Engineer: The target is an endonuclease from a Thermoproteota archaeon: MEIKEKGKKYERELVELLKKYGWHSRRIPASLLDVIATKNDRIAVFEVKFTKEEKIKILKEQVANLYDWLSFFSYYPKKEAIIAVKFKRKGWKFINVKEIKDYSISCDMINTWIPWE

The starting binder is a nanobody, numbered sequentially along its chain: QVQLVESGGGLVQPGGSLRLSCAASGFTFDGRIVAWFRQAPGKEREGVSWLLVIIGVATYVDSVKDRFTISRHNANNTVYLQMNMLKPEDTAIYYCAAAKLGRPSRGASAFDYWGQGTQVTVSS

Modelled complex:
């Protein structure tokens, strides 16, 4: 079983979580954006990661891709770029990434974005 | 073999409405950005409206926002452009285009599949 097939599992899990909290959400078949969701006047685009470790590095190129997608949707008043990490046996962390730079995301960080609000 | 066919163009008075259709054969629109471009005489082809089909989210060039609506109905393989409050400057050949999967680009170079176009003329 390929690692990218496991990545698709967690993308689907995120889509279902978002739907549970009222988002209209889909996986994108293309490899450049993992998940997109809308709710009211909000649009959120997601990079989805899974790790067995306690932290993971997200490269600025991945963040830049999220902002490319957000710039495409220029008419949403609330545009959000989110890194969503599933930490094995520790759950999801959601980080709203407001700058194009490298990030180190740990299972101990406080969420700066949450799907239920 | 991939084919896009536009229809619905014509002559209309200022303030009127038209609905353009783009029917696809040989592929599905799912997972793609579908767009309407237009080209007026002596001008470069310009993007008008874009739809990320899988989630139904659209964007528009400023000059047509609030007047044009791009959509896909539940029917497969057809995208529409509803054009309201038409102005003489909307006169152009309108082209349907579909992007390769992958990147969010609004530029014509990102679109591999094109229809032959349908003429829209807005004149008193």
């Amino acid at each position: 079983m390929e690692i990218k097939e496991k990545g698709k599992k967690y993308e689907r899990e995120l889509v279902e979580l978002l739907k549970k909290y009222g988002w209209h959400s889909r996986r994108i078949p293309a490899s450049l954006l993992d998940v997109i969701a809308t709710k009211n006047d909000r649009i959120a685009v997601f990079e989805v990661k899974f790790t067995k470790e306690e932290k993971i590095k997200i490269l600025k190129e991945q963040v830049a891709n999220l902002y490319d997608w957000l710039s495409f949707f220029s008419y949403y008043p609330k545009k959000e770029a989110i890194i969503a990490v599933k930490f094995k046996r520790k759950g999801w962390k959601f980080i709203n990434v407001k700058e194009i730079k490298d990030y180190s995301i740990s299972c101990d960080m406080i969420n700066t974005w949450i799907p239920w609000e | 073999q991939v084919q896009l066919v536009e229809s619905g163009g014509g002559l209309v008075q200022p303030g009127g409405s038209l609905r353009l259709s783009c029917a696809a054969s040989g592929f599905t629109f799912d997972g793609r950005i579908v767009a309407w471009f237009r080209q007026a005489p002596g001008k470069e082809r310009e993007g008008v409206s874009w739809l990320l089909v899988i989630i139904g989210v659209a964007t528009y060039v400023d000059s047509v926002k609030d007047r044009f609506t791009i959509s896909r109905h539940n029917a497969n393989n057809t995208v529409y452009l509803q054009m309201n409050m038409l102005k003489p400057e909307d006169t152009a050949i309108y082209y349907c285009a579909a992007a390769k999967l992958g990147r969010p680009s609004r530029g014509a170079s990102a679109f591999d599949y094109w229809g032959q176009g349908t003429q829209v003329t807005v004149s008193s």

Analyst: All structures and binding outcomes here are computed predictions, not measurements.

Engineer: The first round makes I54N and I55A in CDR2 and R103A in CDR3. What do the original residues touch, and what happens?

Analyst: I54 lies against target R26 and P29, and I55 against target H24 and I36. R103 meets target L32 and forms a salt bridge with D68. The variant is a far poorer predicted binder and is dropped. It has no reliably modelled placement, perhaps because hydrophobic contact and a charge pair vanish together.

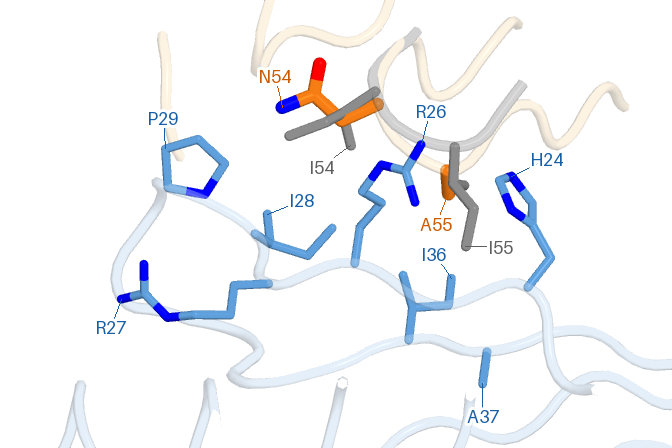
I55A and I54N, overlaid on the earlier pose, with old side chains gray, new ones orange, and target residues including H24, R26, P29 and I36 blue. Only one of the repeated predictions is pictured each time, with dashes for its possible hydrogen bonds; the description keeps to bonds found in a majority of the models.

Engineer: What about V57A with G102Y?

Analyst: V57, in CDR2, rests on target F73 and Y76, while G102, in CDR3, grazes target A30, L32 and W69. Predicted binding is about unchanged, so the starting design stays. Alanine keeps both partners and tyrosine reaches target I28, S31 and W69, but binder R103 loses its salt bridge. Gains and losses may cancel.

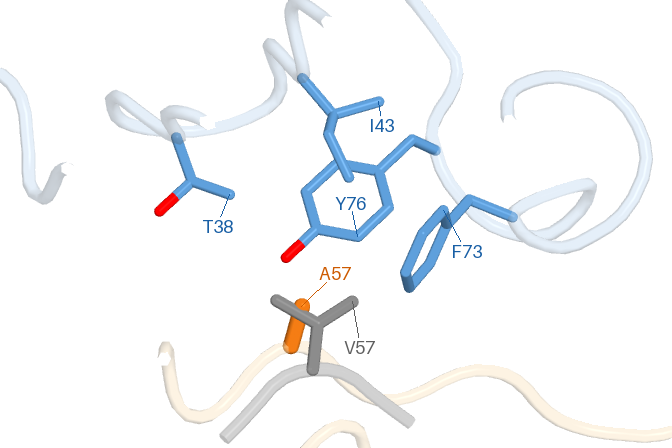
V57A beside target T38, I43, F73 and Y76.

Engineer: And L101P, in CDR3?

Analyst: L101 sits against target A30. The change is predicted to improve binding and enters the running best. Proline only brushes that alanine, so the contacts don't explain the gain. Its ring may hold the loop in a useful shape.

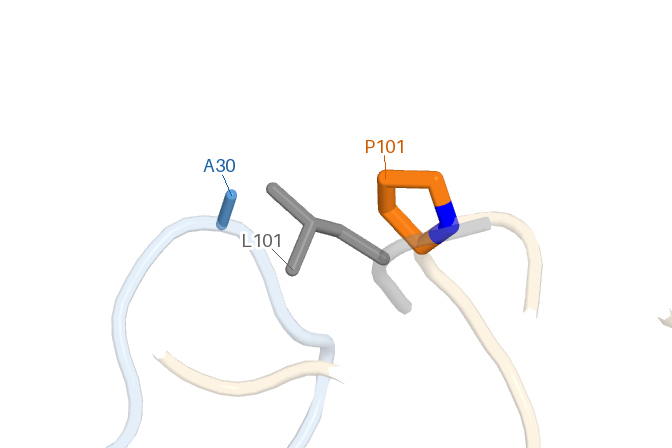
L101P beside target A30.

Engineer: How do V57A, G102T and F111Y fare on that background?

Analyst: V57 contacts target F73 and Y76, G102 skims target A30, S31 and W69, and F111 in CDR3 has no steady partner. This is a better predicted binder, and all three changes carry forward. A57 keeps its partners, Y111 grazes target F72, and T102 forms a backbone-to-backbone hydrogen bond with target L32. That bond may anchor the loop, though no change is isolated.

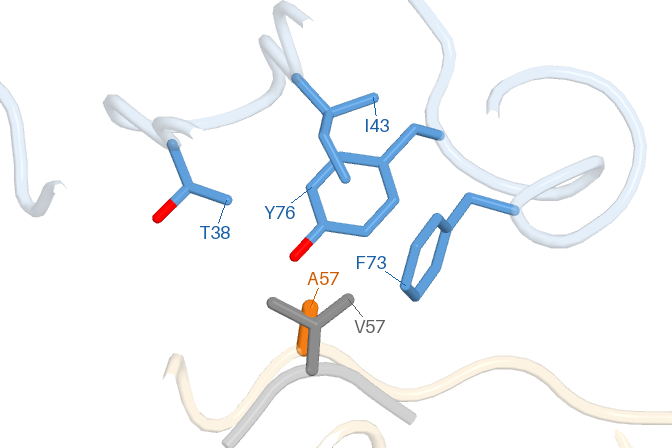
V57A with target T38, I43, F73 and Y76.

Engineer: What comes of R103L and R106E, both in CDR3?

Analyst: R103 touches target L32 and pairs with D68. R106 lies on target F72 and hydrogen-bonds to its backbone and to S74. The pair is predicted to be very harmful and is discarded. The new residues still touch target L32 and F72, but the salt bridge and hydrogen bonds disappear, which plausibly accounts for the loss.

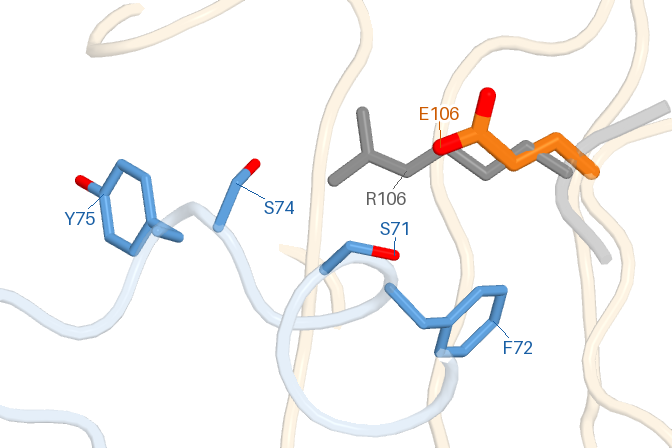
R106E near target S71, F72, S74 and Y75.

Engineer: And L52F in CDR2, with P101N and R106P?

Analyst: L52 contacts target W69 and F73, P101 now rests on target I28, S31 and W69, and R106 bonds to target F72 and S74. Together they are predicted to impair binding severely. Phenylalanine adds target I28 and I36, but N101 loses steady contact, P106 cannot donate hydrogen bonds, and binder T102 loses its backbone bond. A disturbed CDR3 may outweigh the added packing.

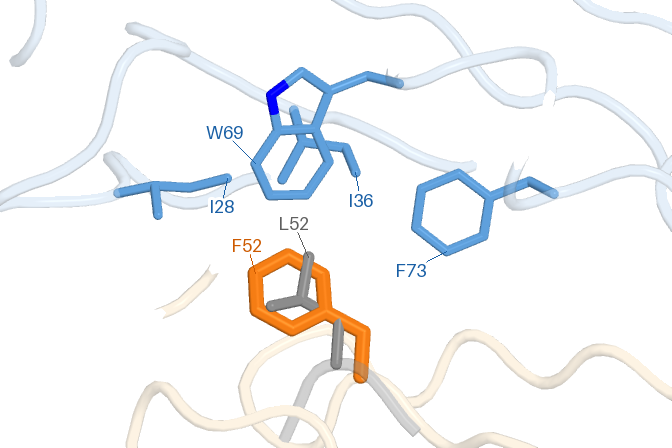
L52F among target I28, I36, W69 and F73.

Engineer: What do A57P, T102Y and P104T do?

Analyst: A57 touches target F73 and Y76, T102 bonds to target L32, and P104 in CDR3 nestles against target D68, W69 and F72. The result is a much poorer predicted binder than the running best. P57 adds target I43, and Y102 meets target I28, P29 and S31. However, the backbone bond is gone and T104 loses target D68, suggesting that CDR3 sits less well.

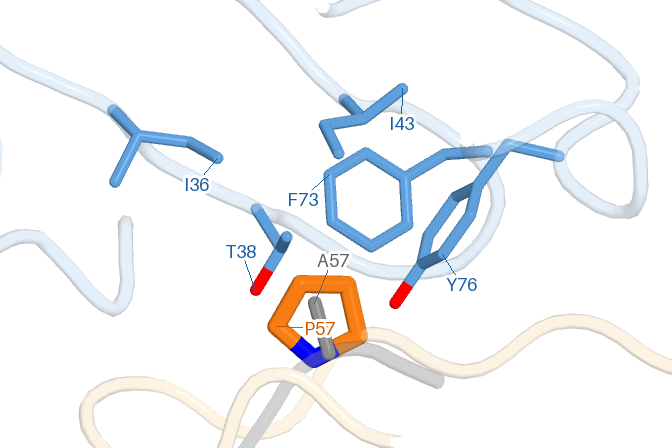
A57P near target I43, F73 and Y76.

Engineer: What does R106E do alone?

Analyst: It replaces the arginine bonded to target F72 and S74, and is predicted to be harmful. Glutamate still lies on target F72 but cannot donate to its backbone carbonyl, and both hydrogen bonds go. The drop is smaller than when R103L accompanies it, suggesting that binder R103 also contributes.

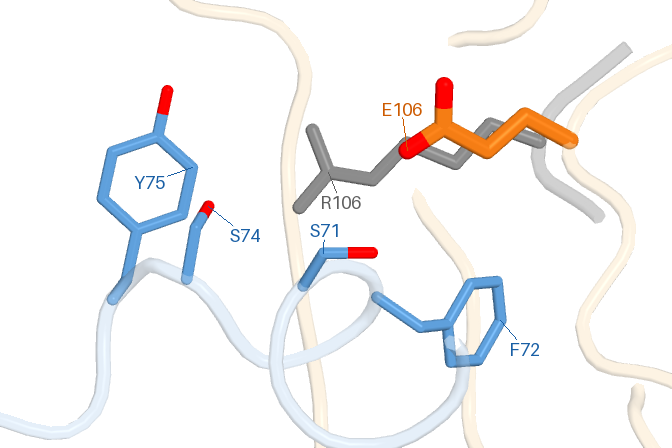
R106E beside target S71, F72, S74 and Y75.

Engineer: How about P101S, P104D and S105D, all in CDR3?

Analyst: P101 meets target I28, S31 and W69, P104 meets target D68, W69 and F72, and S105 brushes target F72. The set is predicted to impair binding greatly. S101 only grazes target A30, D105 stays peripheral, and D104 puts a negative charge beside target D68. Repulsion and the loss of two loop-stiffening prolines are both plausible causes.

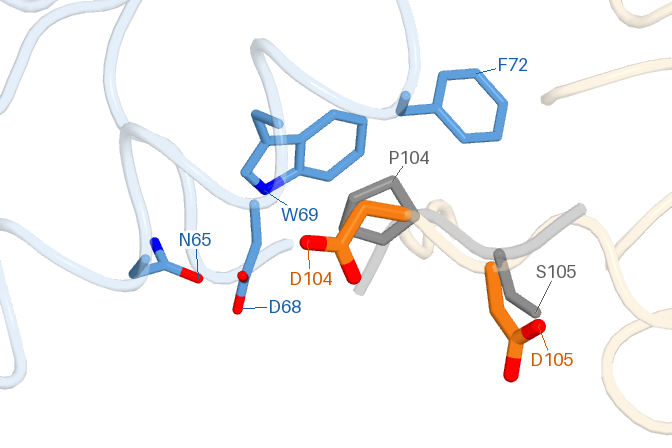
P104D and S105D near target N65, D68, W69 and F72.

Engineer: And W50L with S105F?

Analyst: W50, in CDR2, presses on target F72, which S105 touches lightly. This is a far poorer predicted binder. L50 still reaches that ring and F105 merely skims it, while binder I33 loses contact with it and binder R106 loses its bond to the backbone there. The smaller leucine may loosen the enclosure around the ring, but either change could be responsible.

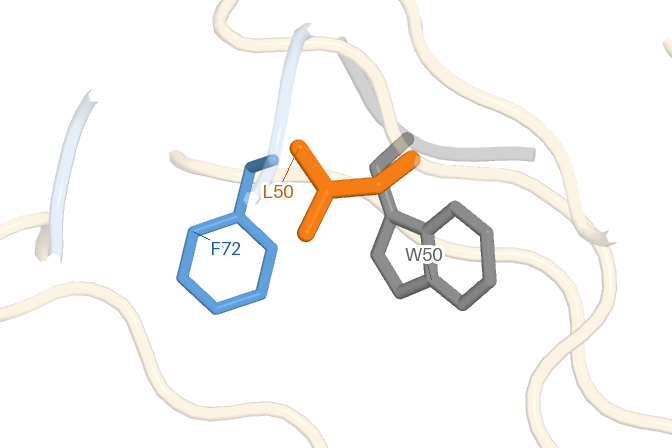
W50L beside target F72.

Engineer: What follows from L52M, P101T and R103N?

Analyst: L52 lies on target W69 and F73, P101 on target I28, S31 and W69, and R103 engages target L32 and D68. The combination is predicted to be very harmful. Methionine adds target I36, but T101 has no steady partner, N103 only grazes target W69, and binder T102 loses its backbone bond. Again, CDR3 seems to lose its grip.

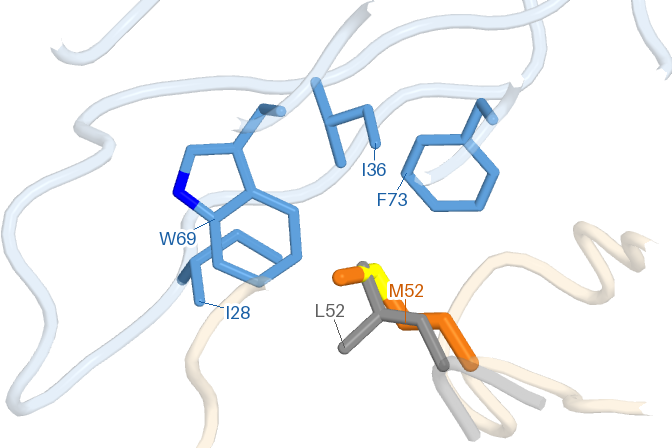
L52M among target I28, I36, W69 and F73.

Engineer: And I55Q by itself?

Analyst: In the running best, I55 contacts target H24, S25, R26 and I36, and its backbone hydrogen-bonds to H24. The change is predicted to be harmless, but brings no clear gain and is not kept. Glutamine preserves that bond and adds others to target T38 and the H24 backbone. These may just repay the cost of burying a polar group.

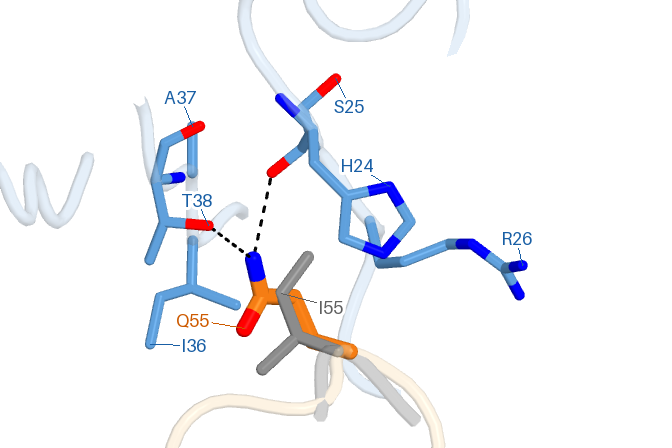
I55Q near target H24, R26, I36 and T38.

Engineer: What about T102I?

Analyst: T102 holds target L32 backbone to backbone. Predicted binding stays about level, and threonine remains. Isoleucine makes the same bond, so the hydroxyl appears dispensable. Both side chains branch close to the backbone and may support a similar loop shape.

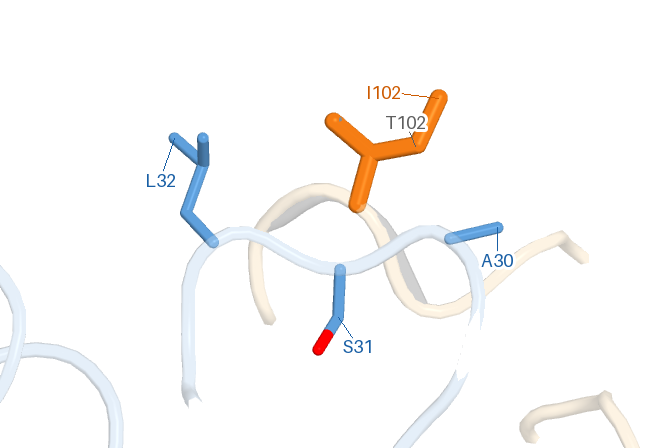
T102I beside target A30, S31 and L32.

Engineer: How does I55P fare?

Analyst: I55 has its backbone bond to target H24 and also touches S25, R26 and I36. Proline is predicted to impair binding sharply. It contacts much the same patch and gains a backbone bond to target T38, but the bond to H24 is lost, as is binder T102's to target L32. Proline's missing amide hydrogen and restricted geometry may explain why it differs from glutamine.

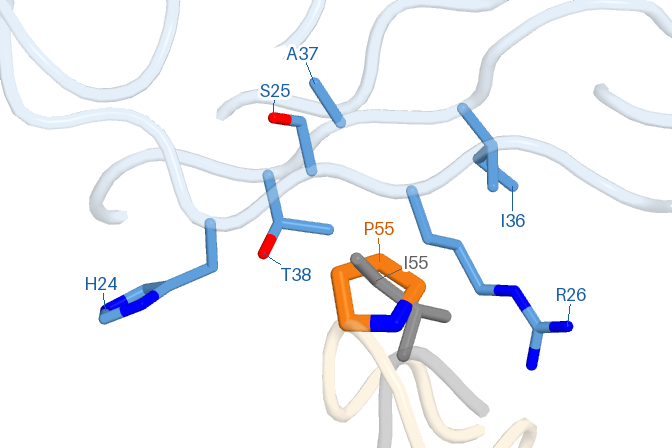
I55P near target H24, R26, I36, A37 and T38.

Engineer: And A57L with A99K?

Analyst: A57 rests on target F73 and Y76, while A99 in CDR3 has no steady target contact. The pair is predicted to be helpful and joins the running best. Leucine touches target I36, T38 and F73, and binder I33, L52 and I54 gain contacts too. Fuller hydrophobic packing is a plausible reason, though K99, still without a partner, could help indirectly.

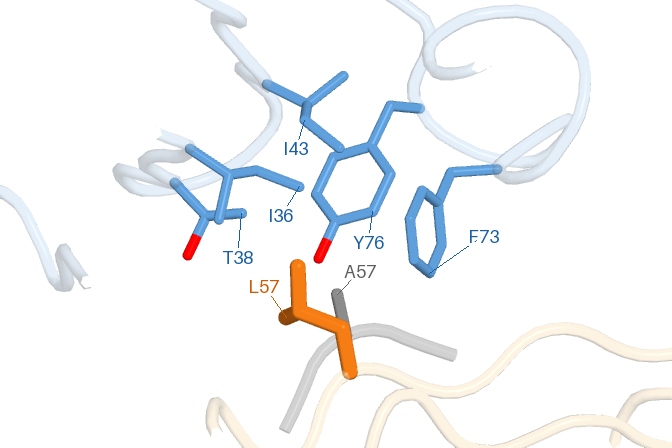
A57L among target I36, T38, I43, F73 and Y76.

Engineer: What does R106H do?

Analyst: R106 lies on target F72, bonding to its backbone and to S74. The change is predicted to be roughly neutral, so arginine stays. Histidine keeps the packing and the backbone bond but loses target S74. Set beside the glutamate result, this suggests that the backbone bond matters more, although charge may also play a part.

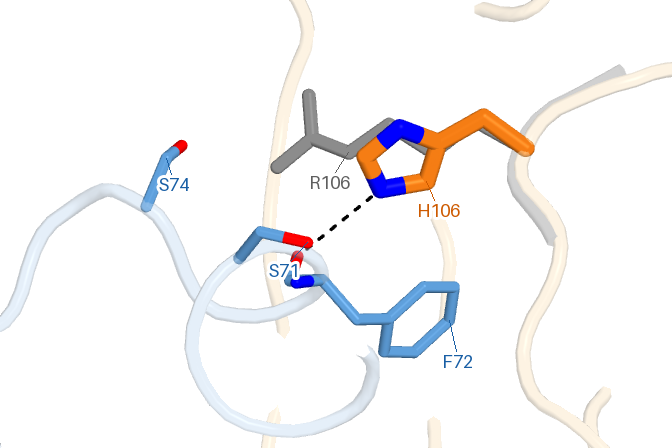
R106H beside target S71, F72 and S74.

Engineer: Which design comes out best overall?

Analyst: The one carrying V57L, A99K, L101P, G102T and F111Y, a far better predicted binder than the start: QVQLVESGGGLVQPGGSLRLSCAASGFTFDGRIVAWFRQAPGKEREGVSWLLVIIGLATYVDSVKDRFTISRHNANNTVYLQMNMLKPEDTAIYYCAAKKPTRPSRGASAYDYWGQGTQVTVSS

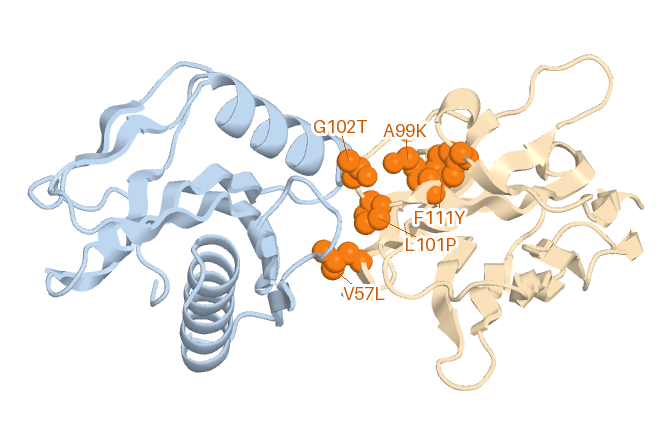
The final complex, with the target pale blue, the binder pale orange, and side chains that differ from the start as orange spheres.

Engineer: What does this target want from a binder?

Analyst: The predictions favor hydrophobic cover for target W69, F72 and F73, supplied by binder I33, W50, L52, T59 and P104, with L57 extending toward target I36 and T38. Binder framework residues D62 and K65 meet target Y75.

They also favor hydrogen bonds involving the backbone. Binder position 55 accepts isoleucine or glutamine while bonding to target H24, position 102 accepts threonine or isoleucine opposite target L32, and position 106 suits a donor, arginine or histidine, for target F72. Proline is favored at binder 101. Arginine looks worth keeping at 103, although its salt bridge is absent from the final model.

They disfavor proline at binder 55 and glutamate at 106. Less certainly, since these changes come in groups, they argue against shrinking binder W50 or placing an acid at 104 beside target D68. Extra side-chain contacts are not expected to make up for breaking the backbone bonds.